# Reading a Helical Target Face, One Swap at a Time

The most distinctive residue of this site is a tryptophan, a broad aromatic surface that a binder can cover. It belongs to a ribbon-helix-helix protein of the CopG family, a group best known for DNA-binding regulators. The binder is an 84-residue minibinder. Every structure here is modelled, and every verdict comes from computed interface scores, not from measured affinities.

Target sequence: MPTISARIPEDLEAELEEYLESERINRSTAVRKLLAEGLNEWRRERAIDRFADGEVSLAKAAELAGVSVWEFADLVKEVDDAWVSADHLEADLDEL

Starting binder sequence: SVPNVTIIEDEDNVTVIFSLDDDDDDDDEEVTFRFPKKYQRQIDRIIVRQRLREKQKGLDSKSAFDFVVDIMQRVAEKIRRKEQ

The tryptophan is W70 of the target. Around it lie nonpolar residues, including F51, L58, V69, A73 and W83. Further along, L89, L93 and L96 are interspersed with acidic residues: E90, D92, D94 and E95. In the starting model, the binder meets this surface with strand 1, helix 1 and part of helix 2. Each mutant below is compared with the running best, which at first is the starting design.

## 1. E9->T

E9 sits on strand 1 of the binder, where its side chain hydrogen-bonds to the target's S57. The swap puts a shorter, uncharged threonine there.

Following E9->T, this binder is predicted to bind the target more weakly, so the running best stays. The model does not place T9 reliably, so its contacts can't be read. Threonine is polar but short, and perhaps cannot stand in for glutamate's longer acidic side chain.

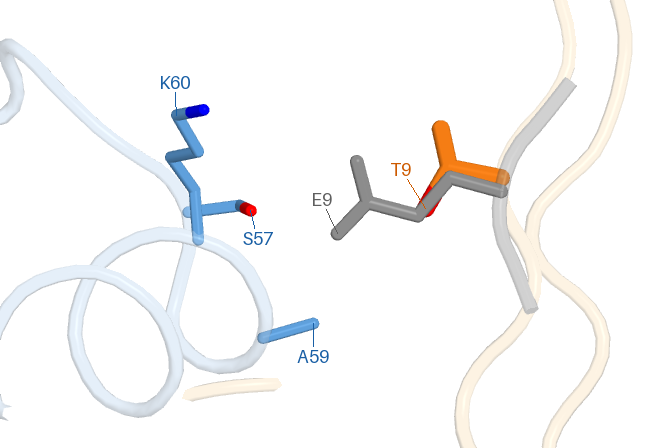
Close-up of E9->T near target residues S57, A59 and K60, with the old side chain in gray, the new one in orange and the target in blue. Each close-up shows one of several predicted models, with close polar atoms joined by dashes; the description keeps to bonds found in a majority of the models.

## 2. V5->A

V5, also on strand 1, packs against the target's V69 and W70. Alanine keeps the position nonpolar but trims it.

Next to the running best, the V5->A variant is predicted to bind the target about equally well, and it is not carried forward. A5 still touches W70 but no longer V69. Elsewhere, K78 gains a salt bridge with D94 and a hydrogen bond to the backbone of L93, while P3 and R41 lose hydrogen bonds. These gains and losses may roughly cancel.

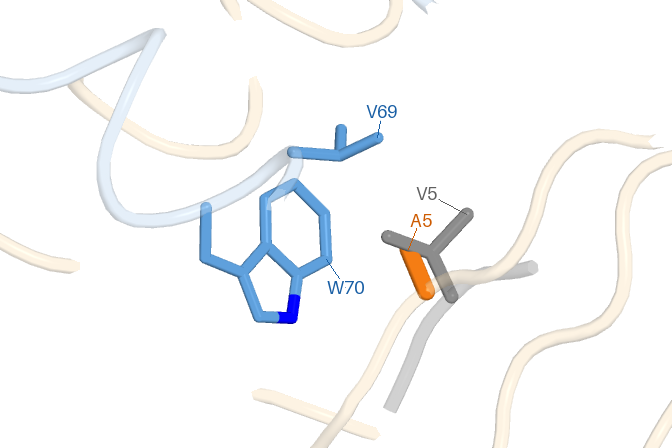
Close-up of V5->A beside target residues V69 and W70.

## 3. V75->D

V75 is on helix 2 of the binder and packs against the target's L96. The swap replaces a nonpolar side chain with an acidic one.

For V75->D, predicted binding to the target is lower, and the running best is unchanged. The position of D75 is too uncertain to read contacts from. A negative charge is likely a poor partner for L96, particularly with acidic residues such as D94 and E95 close by in the sequence.

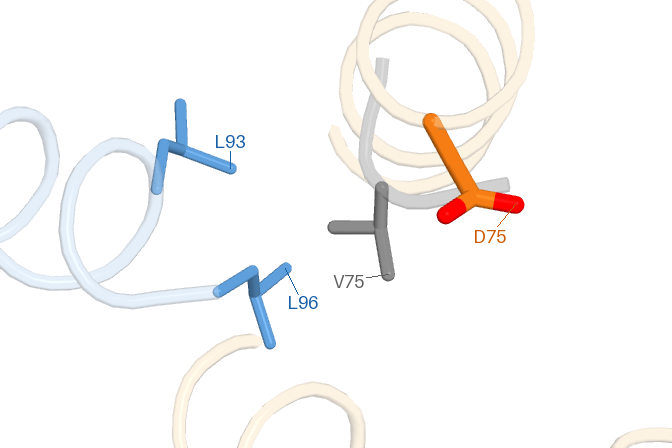
Close-up of V75->D, laid onto the earlier design's pose, with target residues L93 and L96.

## 4. D44->L

D44 is on helix 1. It packs against the target's F51 and L58, and its side chain hydrogen-bonds to the backbone of L58. Leucine is similar in size but nonpolar.

One would expect the D44->L variant, compared with the running best, to bind the target more weakly; the running best stays. L44 has no dependable placement in the model. Leucine's side chain cannot form the hydrogen bond, which probably matters here.

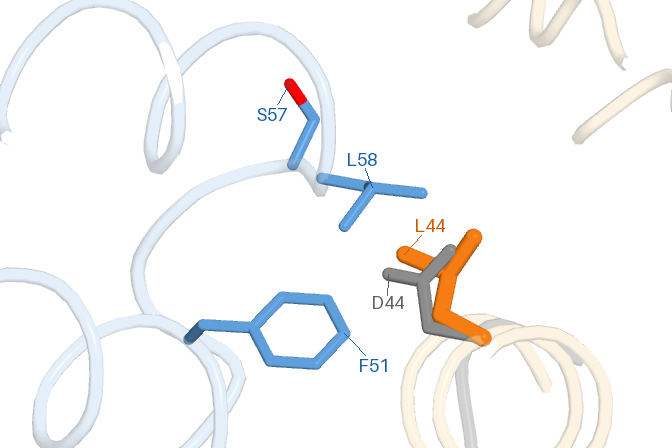
Close-up of D44->L with target residues F51, S57 and L58.

## 5. P3->V with R41->I

This mutant has two swaps. P3, on strand 1, makes a hydrogen bond to W70 through its own backbone. R41, on helix 1, uses its side chain to hydrogen-bond to the backbone of the target's F51 and A52.

Following P3->V and R41->I, this binder is predicted to bind the target more strongly. Both swaps are carried forward, making this the new running best. V3 keeps the backbone hydrogen bond, I41 makes no lasting contact with the target, and R45 no longer packs on D92. The contacts do not explain the gain, and the pair was not separated, so neither swap can claim it.

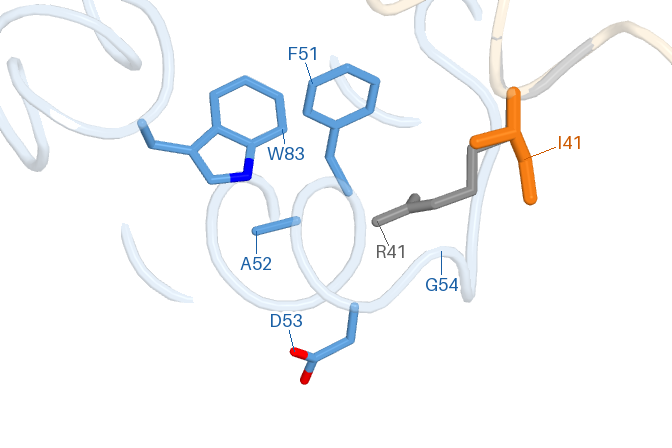
Close-up of R41->I with target residues F51, A52, D53, G54 and W83.

## 6. V5->L

In the new running best, V5 still packs against V69 and W70. This swap makes the side chain larger, where mutant 2 made it smaller.

Next to the running best, the V5->L variant is predicted to bind the target worse, and it is dropped. L5 touches the same two residues as before, so the contact list offers no explanation. The extra bulk may simply fit less well.

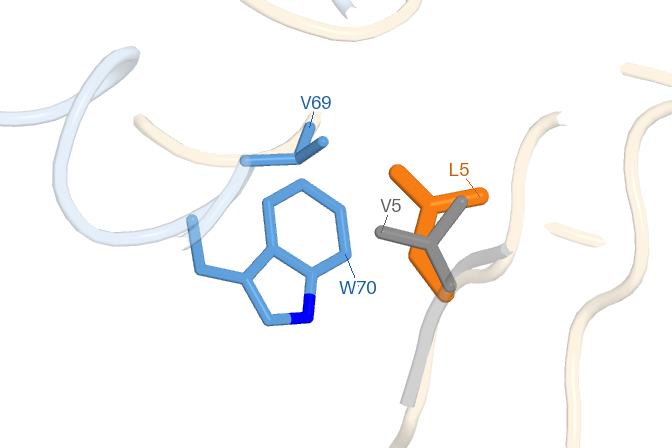
Close-up of V5->L beside target residues V69 and W70.

## 7. E9->T, on the new background

The first swap returns, now alongside V3 and I41. E9 still hydrogen-bonds to S57.

For E9->T, predicted binding to the target is again lower, and the running best stays. This time T9 is modelled without any stable contact to the target. Losing the hydrogen bond to S57 is the likely cost.

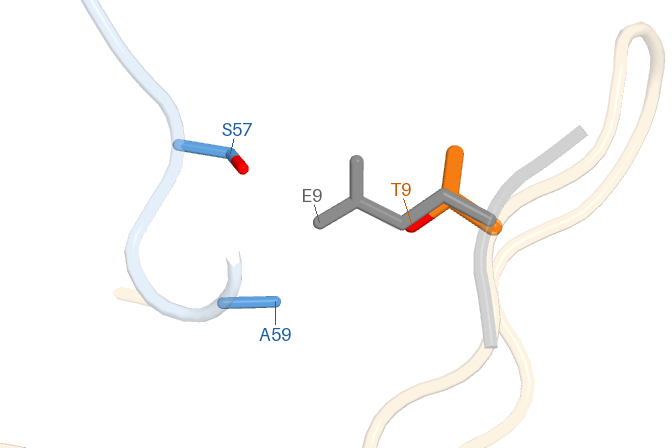
Close-up of E9->T on the updated design, with target residues S57 and A59.

## 8. K55->A

K55, on helix 1, forms a salt bridge with the target's D74. Alanine removes both the charge and most of the side chain.

One would expect the K55->A variant, compared with the running best, to bind the target more weakly, so it is not kept. A55 reaches nothing on the target consistently. The loss of a charge pair with D74 plausibly accounts for the drop.

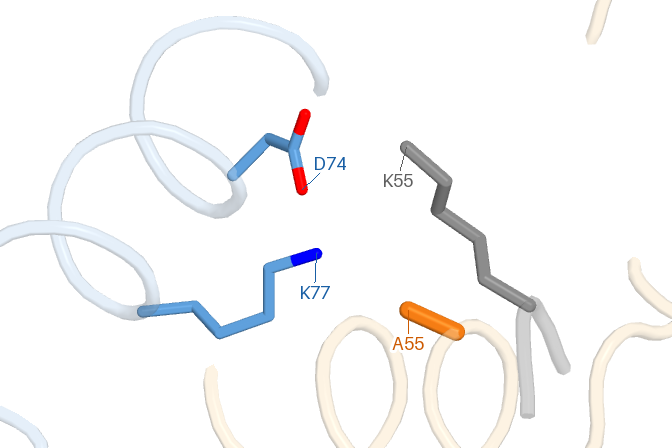
Close-up of K55->A with target residues D74 and K77.

## 9. I46->K

I46, on helix 1, packs against the target's D92, with L89, L93 and L96 in the same neighborhood. Lysine brings a positive charge toward a region that holds both acidic and nonpolar residues.

Following I46->K, this binder is predicted to bind the target much more weakly, and the running best stays. K46 cannot be placed with confidence. Despite the acidic neighbors, a charged side chain probably suits the leucines here poorly.

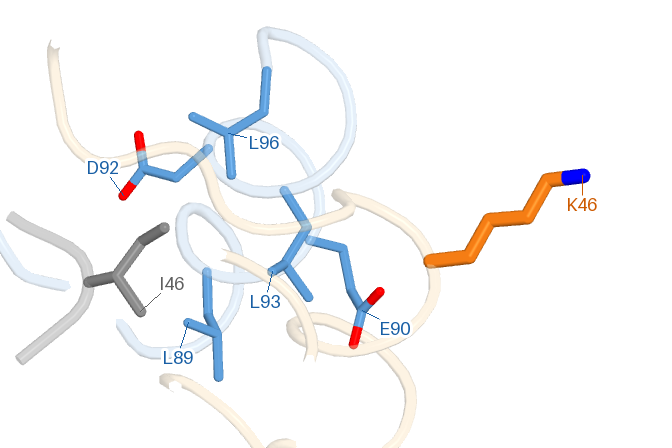
Close-up of I46->K, laid onto the earlier design's pose, with target residues L89, E90, D92, L93 and L96.

## 10. D60->S

D60 lies in a binder loop and has no steady contact with the target. Serine is smaller and uncharged.

Next to the running best, the D60->S variant is predicted to bind the target worse, and it is set aside. S60 touches nothing either, but contacts shift elsewhere: R51 now packs on D74 and E54 engages W70, while F18 loses W70 and Q40 loses S57. This reshuffling does not clearly explain the result.

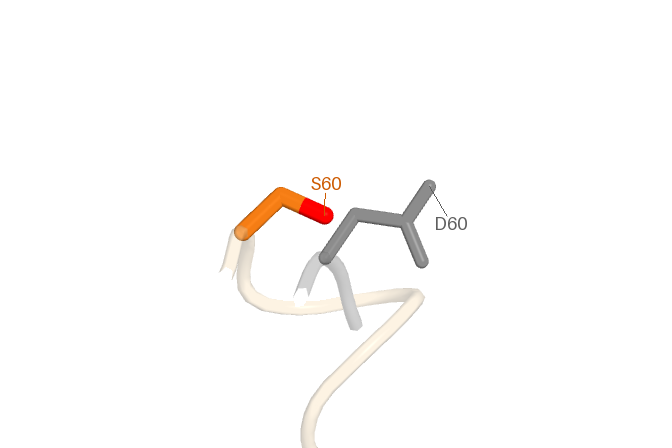
Close-up of D60->S, where no target residue is close enough to be drawn.

## 11. E9->K

E9 holds its hydrogen bond to S57. Lysine is also long and polar, but it reverses the charge.

For E9->K, predicted binding to the target is lower, and the running best holds. K9 has no reliable pose. Length and polarity alone do not seem to be enough; the acidic group itself may matter.

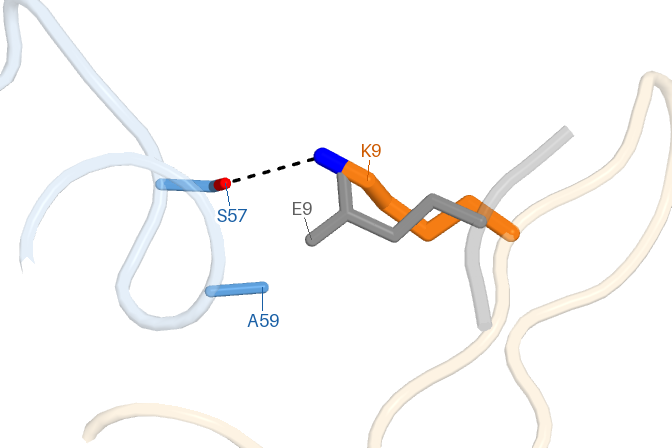
Close-up of E9->K with target residues S57 and A59.

## 12. E9->D with V48->L

E9 hydrogen-bonds to S57, and V48, on helix 1, packs against F51, L58 and A73. One swap shortens the acid; the other enlarges a nonpolar side chain.

One would expect the variant with E9->D and V48->L, compared with the running best, to bind the target more weakly, and neither swap is kept. Both new residues are modelled too uncertainly to interpret. Aspartate's shorter reach or leucine's added bulk could be at fault, but the pair leaves this open.

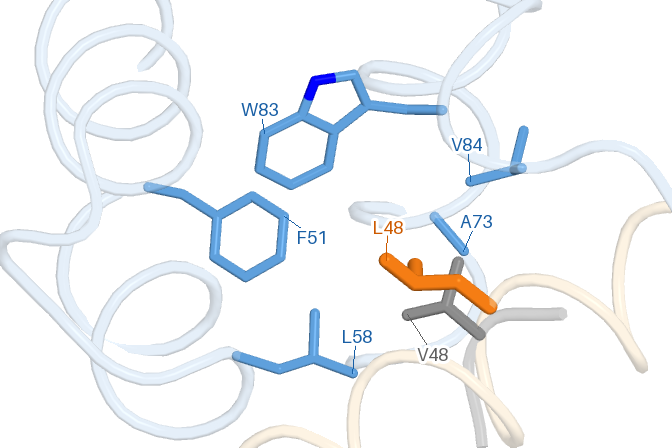
Close-up of V48->L with target residues F51, L58, A73, W83 and V84.

## 13. F18->S with R49->M

F18, on strand 2, packs against W70. R49, on helix 1, forms a salt bridge with D92, hydrogen-bonds to the backbone of W83, and packs on W83, H88, L89 and D92.

Following F18->S and R49->M, this binder is predicted to bind the target more weakly, so the running best stays. S18 has no steady contact and M49 packs only on V84. New contacts elsewhere, including a salt bridge from R53 to D92, do not make up the difference. Losing arginine's charge is a likely contributor, though the swaps were not tested apart.

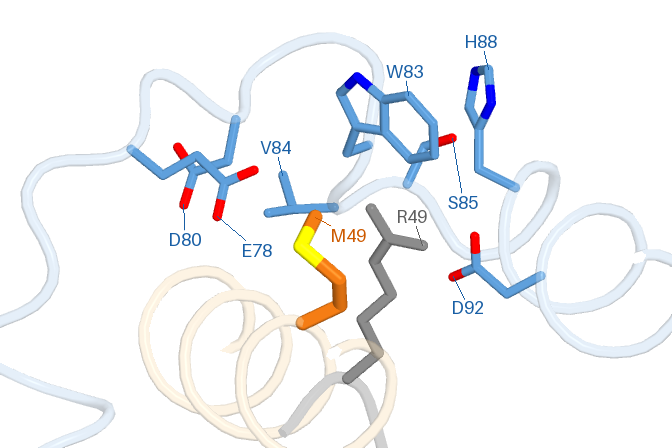
Close-up of R49->M with target residues E78, D80, W83, V84, S85, H88 and D92.

## 14. E9->V

Once more the hydrogen bond from E9 to S57 is at stake. Valine is nonpolar and suits a strand well.

Next to the running best, the E9->V variant is predicted to bind the target far worse, and it is rejected. V9 is not confidently positioned. Its side chain cannot hydrogen-bond to S57, which may be the main penalty.

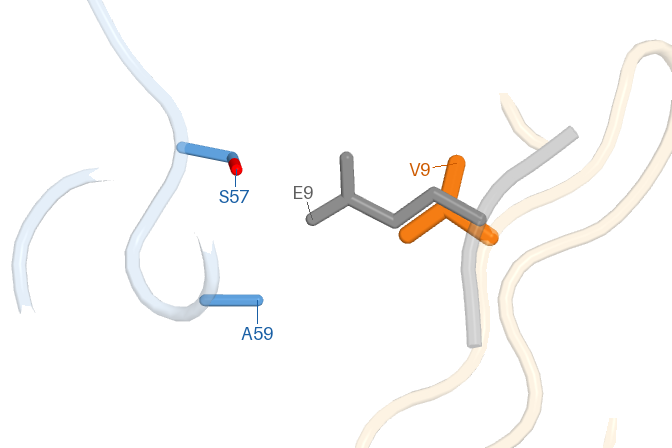
Close-up of E9->V with target residues S57 and A59.

## 15. E9->W

The same E9 now gives way to tryptophan, the bulkiest side chain available.

For E9->W, predicted binding to the target is lower, and the running best is unchanged. W9 lacks a trustworthy pose. A large aromatic ring is probably a poor replacement for a slim acidic side chain.

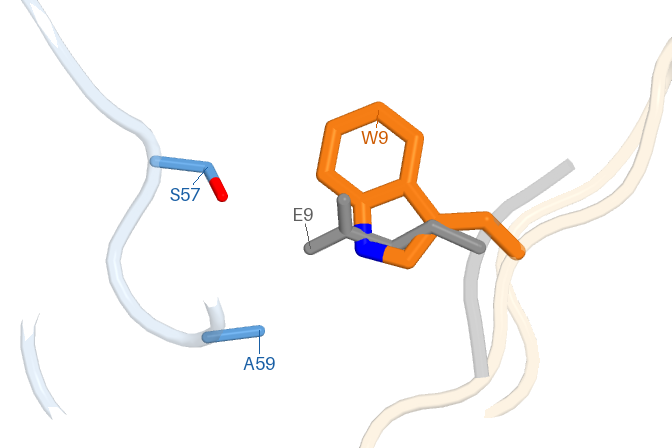
Close-up of E9->W with target residues S57 and A59.

## 16. R51->I

R51, on helix 1, packs against W70. Isoleucine drops the charge and offers a compact nonpolar side chain.

One would expect the R51->I variant, compared with the running best, to bind the target far more tightly. It becomes the new running best. I51 packs on V69, W70 and A73, and K55 now also packs on W70 and hydrogen-bonds to its backbone. F18 and I47 lose W70, and Q40 loses S57. A nonpolar side chain likely suits this nonpolar patch better than arginine does.

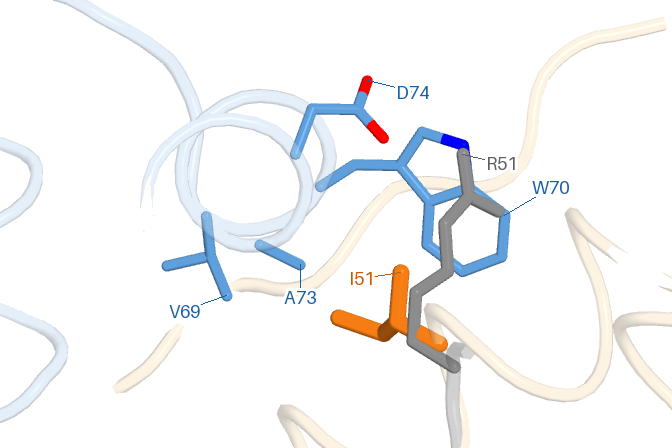
Close-up of R51->I with target residues V69, W70, A73 and D74.

## 17. V5->G with I7->T

Both positions are on strand 1. In the running best, V5 packs on V69, while I7 packs on L58, A59 and V69.

Following V5->G and I7->T, this binder is predicted to bind the target more weakly, and the running best stays. G5 only grazes V69, and T7 only grazes A59. The pair together gives up nonpolar surface, a probable cause, but the share owed to each is unknown.

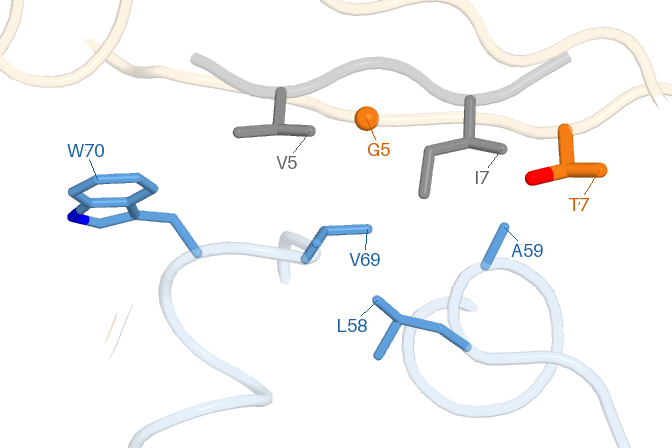
Close-up of V5->G and I7->T with target residues L58, A59, V69 and W70.

## 18. R53->L

R53, on helix 1, makes only marginal contact with the target's L89. Leucine replaces its long charged side chain with a nonpolar one.

Next to the running best, the R53->L variant is predicted to bind the target better, and it becomes the new running best. L53 packs on S85, A86 and L89. I46 gains L89 and L93, and R49 gains a hydrogen bond to the backbone of W83, while a few contacts from I51, V75 and K78 disappear. Leucine probably matches A86 and L89 better than a charged side chain does.

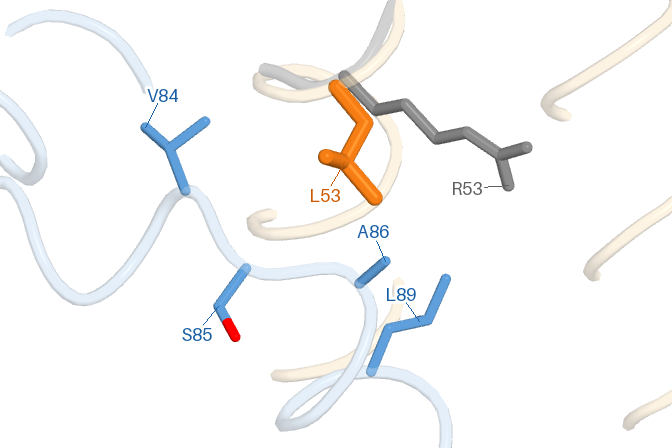
Close-up of R53->L with target residues V84, S85, A86 and L89.

## 19. D44->W

D44 packs on L58 and hydrogen-bonds to its backbone. Tryptophan tests a much larger side chain at this position.

For D44->W, predicted binding to the target is far lower, and the running best stays. W44 touches more residues, F51, S57 and L58, but the hydrogen bond to the backbone of L58 is gone. As with leucine here, losing the acid seems to cost more than added nonpolar contact returns.

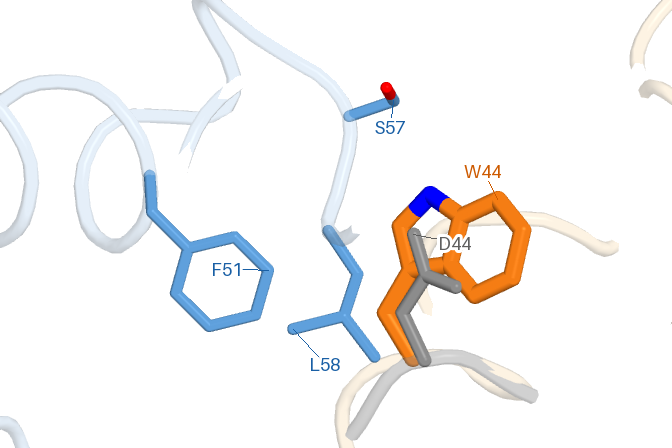
Close-up of D44->W with target residues F51, S57 and L58.

## The best design

The overall best is the R53->L mutant, which carries P3->V, R41->I, R51->I and R53->L. It is predicted to bind far better than the starting design.

Final binder sequence: SVVNVTIIEDEDNVTVIFSLDDDDDDDDEEVTFRFPKKYQIQIDRIIVRQILLEKQKGLDSKSAFDFVVDIMQRVAEKIRRKEQ

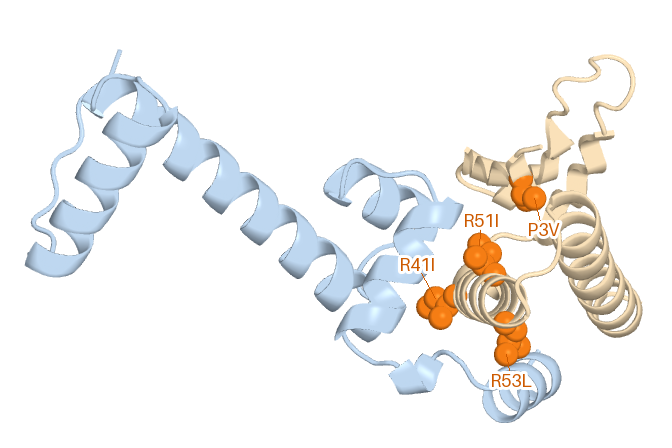
The whole final complex, with the target in pale blue, the binder in pale orange and the side chains that differ from the start as orange spheres.

## What this target wants from a binder

The predictions favor a nonpolar helix 1 face against W70 and its neighbors. Isoleucine at 51 covers W70 and A73, and leucine at 53 covers A86 and L89; each replaced an arginine in a single swap and improved the prediction. Position 46 should also stay nonpolar, since lysine is heavily penalized there. On helix 2, V75 suits L96, and an acid does not.

Polar side chains matter at specific points. At position 9, glutamate beside S57 outranks every substitute tried, though aspartate was tested only alongside V48->L. At position 44, aspartate is favored over both leucine and tryptophan, so extra nonpolar area is no substitute for its hydrogen bond to L58. K55 is worth keeping for D74, and R49 probably for D92, although its loss was tested only together with F18->S.

On strand 1, position 5 tolerates alanine but not the larger leucine. Cutting back positions 5 and 7 together is unfavorable. P3->V and R41->I helped as a pair, so their separate value remains open. Finally, D60->S is a caution: a residue that never touches the target can still change the prediction.